Biochemist: The target is a Roadblock/LAMTOR2 domain-containing protein from Chloroflexota, and the design is a 91-residue minibinder.

Target: MISGSGQQTESLPADTPTLPEKVSKHLQDLWYESGAEMVILLNTNREPLQVIGETDQNKISHLAAFVADNFMAVTELASLLGDNTSTFKSSYHEGNQYNIYSLDINGDLLLSIVFDAKRKPGPIWIFARQAAAALASLFPARTQ

Starting design: KKVALQVKLGETTIIKTAAREKDDGSYHILFRSYDANDPNADENYREVSGSIRTAETLHEFIRWYFDNEFDDPGAAAVAEKVIDRIDEALA

Computed backbone of the complex, before any changes:
């Protein structure tokens, strides 16, 4: 029987963008429209999944780890408000040279925007929230 | 010094706020918002934090939070009340 098993055909190129390509498009649009120095999508293990605007892997690694650690740093203030899990978090950090705005997308992914410290965060906030919403529609919350 | 407070926006939105002045004179602030009628609020809340260098930029951050997080005409007035409460508590 030929029909179901043992068939391997060469995959044709798809006309429809893949999930990584859809993600890349949103990150590139965010980077371009916001003027950010760098845009990073990370998983919960602090691993960069995609990076726009930076190619030095050591710099990318250090910033990714810093973003993940900083996102967790609010524990003391959170205890004043009670023990909780969170379904959405964002954080903003003012640095000496760069500011960093980070958003949780669906509990599994972090979107971080690194921009010049001389810039006001308001426009970055708007672009970042729009991009995070678009990305969330591509990555529904996982059952856990 | 540190502060925790709660405000309401509109009929159903609860916003809990915690803030402190750090030893270097900068500020740490946390917002947690949810729908008072949501039986799963413990799982459905939104959390936003900031590490902010000065009181001026802290006020700007608070105003931007309320302006961008909520689509409610009362948000700006609530932001000013939060600013006043934080200023009083951290003075």
């Amino acid at each position: 029987m030929i029909s179901g098993s043992g068939q391997q055909t060469e995959s044709l190129p798809a006309d429809t963008p893949t999930l990584p390509e859809k993600v890349s498009k949103h990150l590139q649009d965010l980077w371009y429209e916001s003027g950010a120095e760098m845009v990073i999508l990370l998983n919960t293990n602090r691993e960069p999944l995609q990076v726009i605007g930076e190619t030095d892997q050591n710099k990318i690694s250090h910033l990714a780890a810093f973003v993940a650690d900083n996102f967790m740093a609010v524990t003391e203030l959170a205890s004043l408000l009670g023990d909780n899990t969170s379904t959405f978090k964002s954080s903003y950090h003012e640095g000496n040279q760069y500011n960093i705005y980070s958003l949780d997308i669906n509990g599994d992914l972090l979107l971080s925007i690194v921009f010049d410290a001389k810039r006001k965060p308001g426009p970055i906030w708007i672009f970042a929230r729009q991009a995070a919403a678009a990305l969330a529609s591509l990555f529904p919350a996982r059952t856990q | 010094k540190k502060v925790a407070l709660q405000v309401k926006l509109g009929e159903t939105t609860i916003i809990k706020t915690a803030a402190r002045e750090k030893d270097d004179g900068s500020y740490h602030i946390l917002f947690r918002s949810y729908d008072a009628n949501d039986p799963n609020a413990d799982e459905n809340y939104r959390e936003v934090s900031g590490s902010i260098r000065t009181a001026e930029t802290l006020h700007e951050f608070i105003r931007w939070y309320f302006d961008n997080e909520f689509d409610d005409p009362g948000a700006a007035a609530v932001a000013e009340k939060v600013i006043d409460r934080i200023d009083e508590a951290l003075a």

How does it sit?

Structural biologist: All structures and binding effects here are inferred by computation, not observed. Binder strand 4 pairs with the target's strand through S90, Y92 and E94. Strands 1 to 3 cover the target helix bearing L77, L80 and L81, while binder F61 meets target Y92 and W125.

Biochemist: Take I29G+F61T. Besides those F61 contacts, binder I29 grazes target L77.

Structural biologist: This variant is expected to be a weaker binder, with no reliable placement on the target. Losing the aromatic ring or loosening strand 3 with glycine could each be responsible.

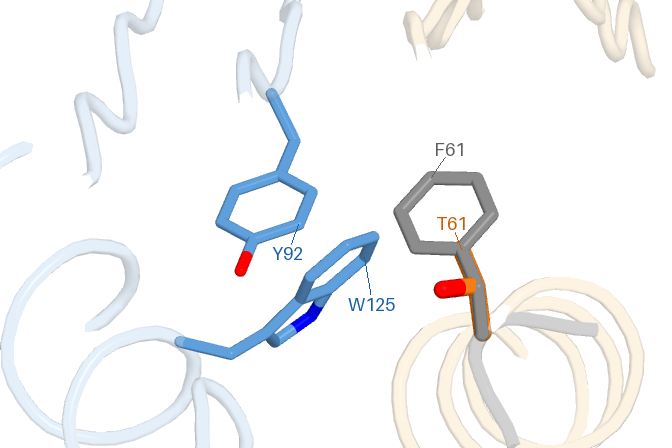
F61T, overlaid on the earlier pose, near target Y92 and W125, with the old side chain gray, the new orange and target residues blue. Each close-up shows one of several predicted models, with close polar atoms joined by dashes; the text goes by what most predictions agree on, which may be fewer bonds.

Biochemist: What about D42H+N68L? D42 skims target N84 and T85, and N68 skims target R129.

Structural biologist: Expect a much stronger binder, which becomes the parent sequence for further substitutions. H42 has no lasting contact, but L68 lies against target W125. Covering that ring with a hydrophobic side chain plausibly helps, though neither substitution is isolated.

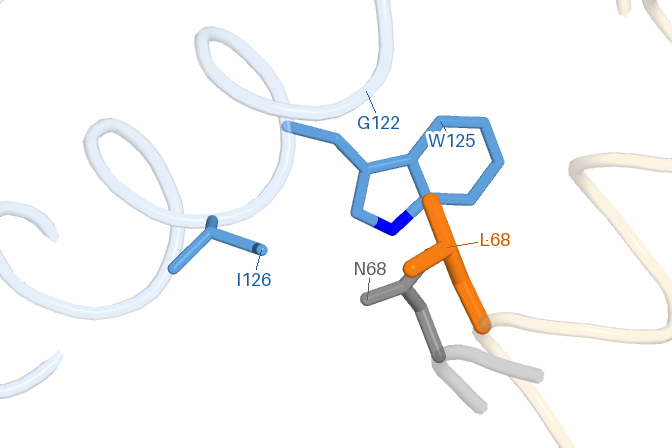
N68L beside target G122, W125 and I126.

Biochemist: In A18P+R32K, A18 starts against target L77, L80 and L81, and R32 against L81.

Structural biologist: The prediction is a much weaker binder, without a dependable pose. Proline lacks a backbone amide hydrogen and may disrupt strand 2, although the lysine could contribute.

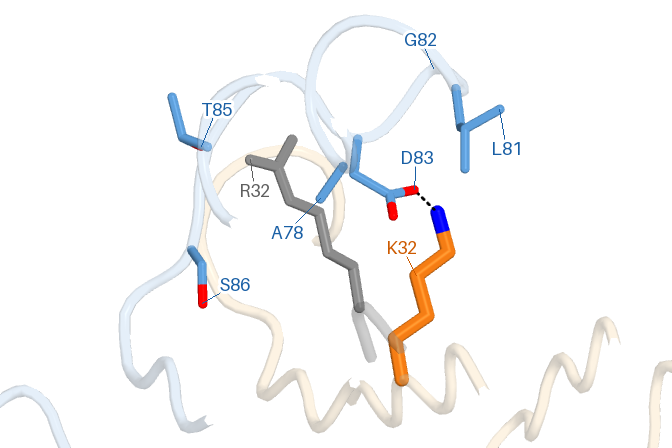
R32K near target A78, L81, D83 and T85.

Biochemist: And H28N+E69Y? H28 touches target L77, and E69 forms a salt bridge with target R129.

Structural biologist: A much weaker binder is expected. N28 still touches L77, whereas Y69 only brushes target S90 and Y101. The lost charge pair is a likely cost, but the two effects cannot be separated.

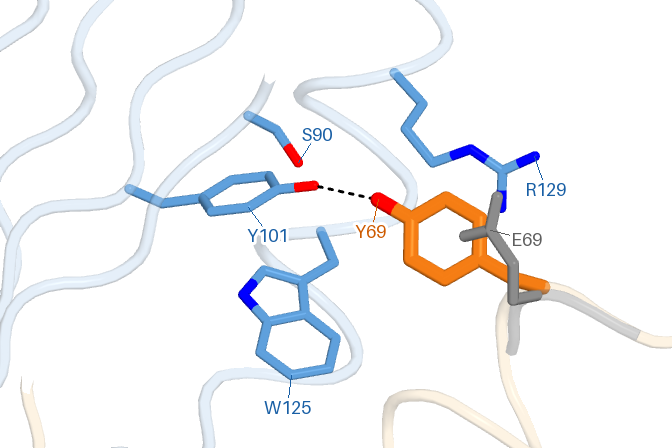
E69Y among target S90, Y101, W125 and R129.

Biochemist: Consider R53Y+L68F. R53 contacts target E94, G95 and N96, hydrogen bonding to E94 and N96, while L68 rests on target W125.

Structural biologist: That pair is expected to be a far weaker binder. Y53 keeps E94 and G95 but loses N96, and F68 shifts from W125 to target G122 and I126. Either rigid ring may fit poorly.

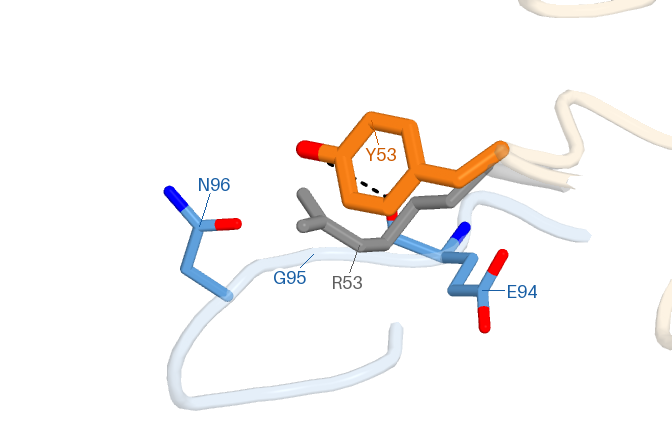
R53Y beside target E94, G95 and N96.

Biochemist: What does H28D do, at the contact with target L77?

Structural biologist: It is expected to be a stronger binder and is carried forward. D28 still touches L77, and binder W64 gains contact with target W125. The local contacts don't explain the improvement.

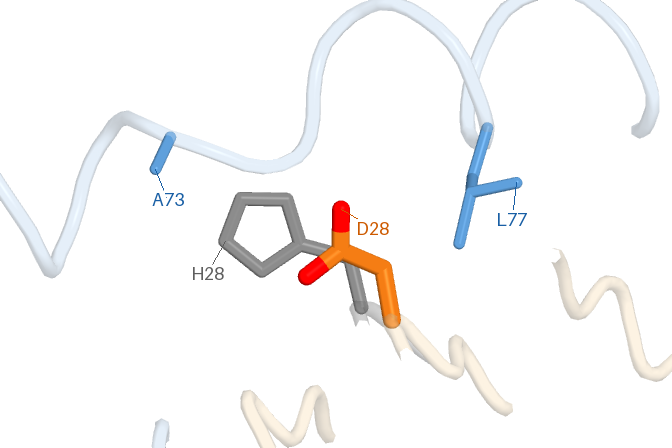
H28D near target A73 and L77.

Biochemist: How about E47Q? The E47 backbone pairs with target F88 and S90.

Structural biologist: Here a weaker binder is expected. Q47 touches target K89 and keeps the S90 pairing, but loses F88. The strand pairing may be fraying, and removing a negative charge near K89 could also matter.

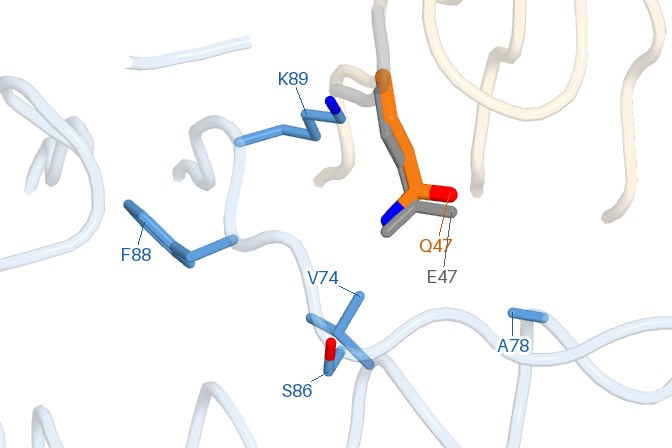
E47Q near target S86, F88 and K89.

Biochemist: Then R53L+W64M. R53 lies along target E94 and G95 and hydrogen bonds to N96, while W64 covers target P121, G122 and W125.

Structural biologist: This is expected to be a stronger binder, so both enter the parent sequence. L53 keeps the backbone bond to E94 and packs against all three residues, making the N96 hydrogen bond look dispensable. M64 retains tryptophan's partners, perhaps fitting them more easily because it flexes. Either could supply the gain.

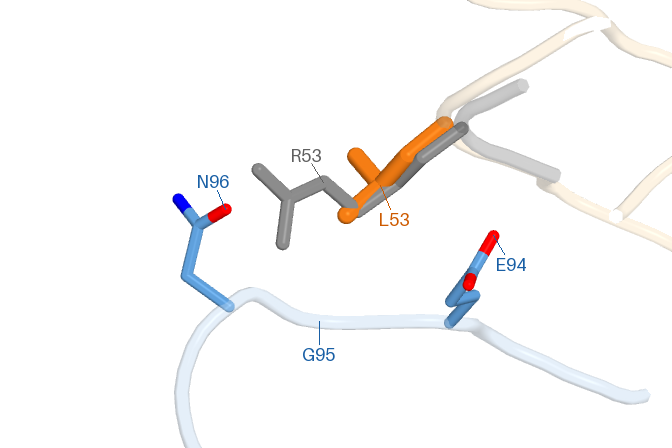
R53L alongside target E94, G95 and N96.

Biochemist: E60 has no persistent target contact. What happens with E60L?

Structural biologist: The variant is expected to be a weaker binder. L60 reaches target P121, but binder L68 loses target G122, and binder K2 loses its salt bridge with target E76. The added contact may come at the expense of the overall fit.

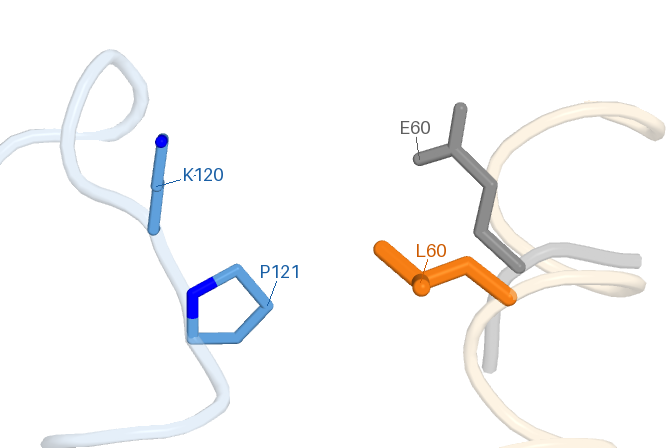
E60L near target K120 and P121.

Biochemist: In S49L+T57A, S49 pairs with target S90 and Y92 and hydrogen bonds to S91. T57 packs against and hydrogen bonds to target E94.

Structural biologist: Together they give what is expected to be a weaker binder. L49 preserves the backbone pairing and touches target V74 and S91, while A57 hardly reaches E94. Both hydroxyls are gone, and either lost hydrogen bond could be the cost.

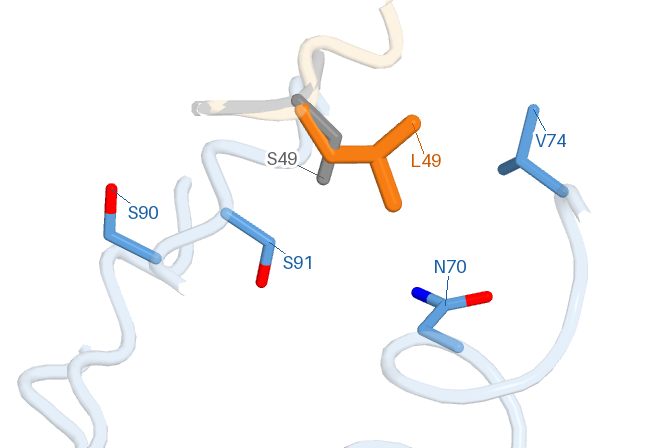
S49L among target N70, V74, S90 and S91.

Biochemist: What of R46E+I52L? R46 sits near the like charge of target R129, and I52 rests on target Y92 and E94.

Structural biologist: The predictions point to a much weaker binder. E46 merely grazes target K89, L52 moves to target F66, and binder L53 loses its backbone bond to E94. That end of the strand pairing seems disturbed.

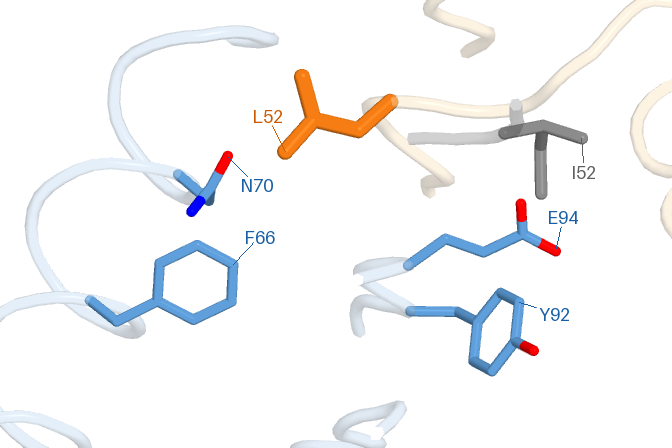
I52L with target F66, N70, Y92 and E94.

Biochemist: Take E43K+T57S. E43 has no stable contact in the parent sequence, and T57 packs and hydrogen bonds at target E94.

Structural biologist: It is expected to be a comparable binder, and the parent sequence stays. K43 only skirts target T85, S86 and T87. S57 keeps the hydrogen bond, which may be enough.

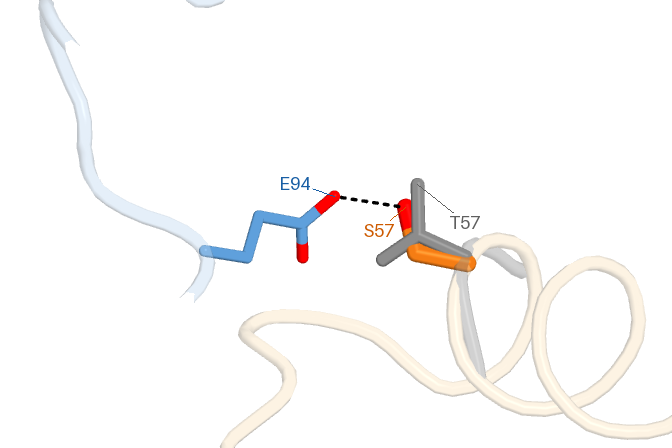
T57S beside target E94.

Biochemist: And R46E alone, replacing that positive charge near target R129?

Structural biologist: An about equally strong binder is expected, so it isn't kept. E46 touches target F88 and forms a salt bridge with R129, without evident benefit. This casts suspicion on I52L in the earlier pair.

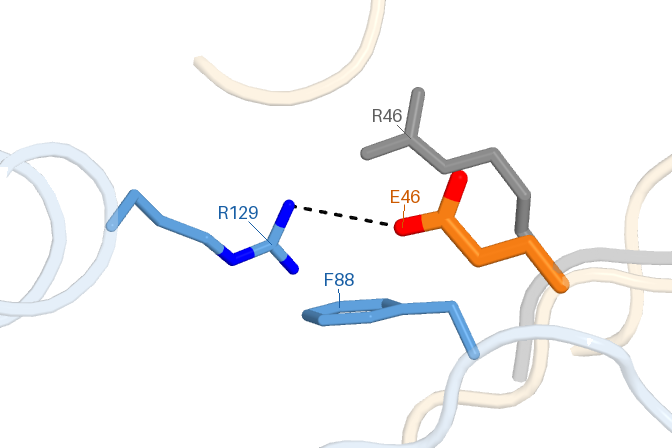
R46E near target F88 and R129.

Biochemist: In R20I+I52L, R20 begins with a salt bridge to target E76 and contact with L77, and I52 lies on target Y92 and E94.

Structural biologist: This one is expected to be a far weaker binder. I20 keeps L77 but cannot pair with E76. L52 moves to target H93, and binder L53 again loses its backbone bond to E94. The repetition suggests that beta-branched isoleucine holds this strand in place better, though the lost salt bridge may also count.

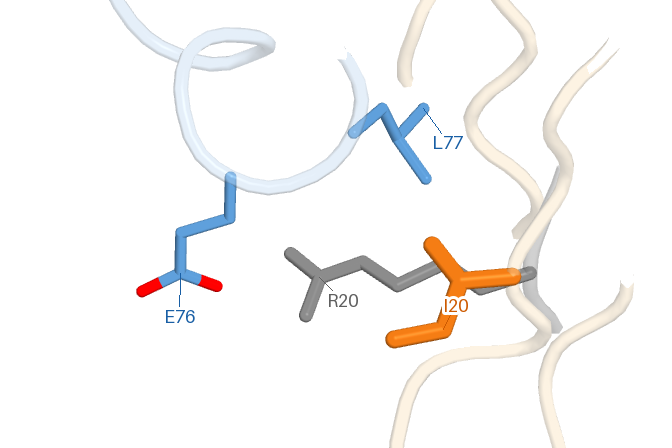
R20I beside target E76 and L77.

Biochemist: How does A18L+L30I fare? A18 meets target L77, L80 and L81, and L30 meets target L77, A78 and L81.

Structural biologist: A weaker binder is the expectation. L18 keeps its partners, while I30 trades L81 for target V74. Binder K2 and K16 lose their contacts with that helix, perhaps because the reshaped side chains push it away.

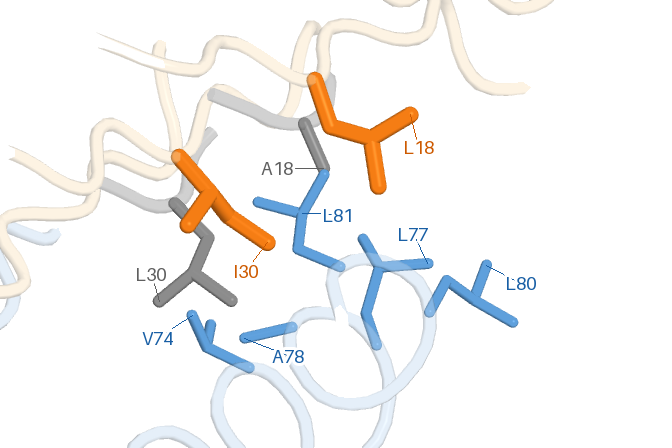
A18L and L30I against target V74, L77, A78, L80 and L81.

Biochemist: What about T57S by itself, where threonine both touches and hydrogen bonds to target E94?

Structural biologist: It is expected to be neither a stronger nor a weaker binder, and isn't adopted. Serine retains the bond without the packing, so the methyl group appears dispensable.

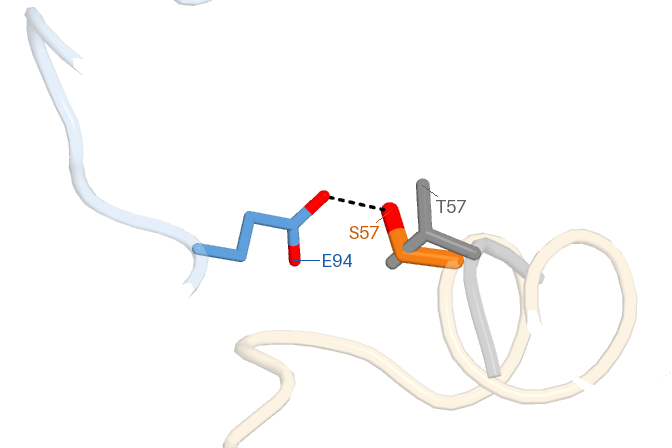
T57S and target E94.

Biochemist: And M64F, where methionine spans target P121, G122 and W125?

Structural biologist: The result is expected to be a much weaker binder. F64 keeps G122 and W125 but loses P121, and binder L68 loses G122. Since larger tryptophan reached all three, shape is a likelier explanation than bulk.

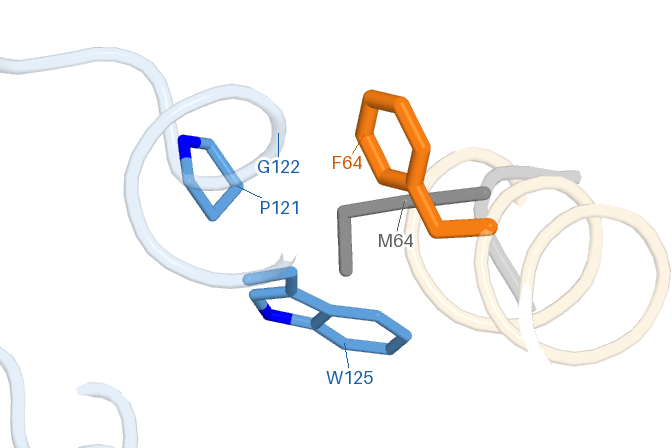
M64F beside target P121, G122 and W125.

Biochemist: Which design comes out best?

Structural biologist: The one carrying H28D+D42H+R53L+W64M+N68L. It has a confidently modelled interface and is expected to be a much stronger binder than the starting design.

Final design: KKVALQVKLGETTIIKTAAREKDDGSYDILFRSYDANDPNAHENYREVSGSILTAETLHEFIRMYFDLEFDDPGAAAVAEKVIDRIDEALA

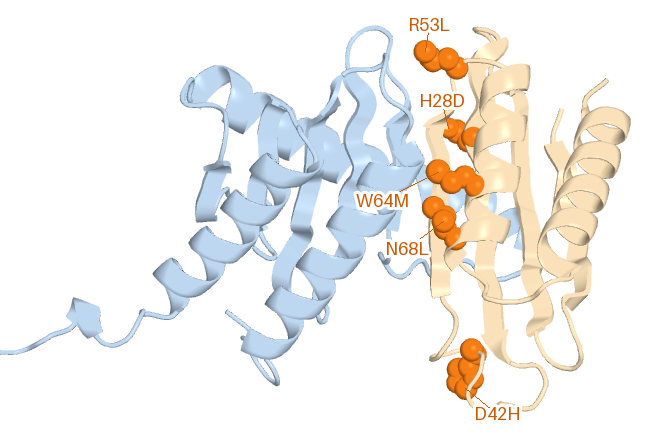
The final complex, with the target pale blue, the binder pale orange and the substituted side chains as orange spheres.

Biochemist: So what does this target want from a binder?

Structural biologist: The predictions favor a binder strand paired with target S90, Y92 and E94, with glutamate at binder position 47, isoleucine at 52 and leucine at 53. Hydroxyls appear useful at 49 and 57, and serine serves as well as threonine at 57.

Around target W125, they favor hydrophobic side chains of the right shape: binder F61, M64 and L68. Against the target's L77, L80 and L81, they favor small A18 with L30, and aspartate over histidine at 28. Binder R20 and E69 supply charge partners for target E76 and R129. Many of these preferences come from paired substitutions and remain tentative.

The clearest things to avoid are phenylalanine at 64, leucine at 60 and glutamine at 47. Leucine at 52 is a strong suspect, and proline or glycine within the binder's strands also looks risky.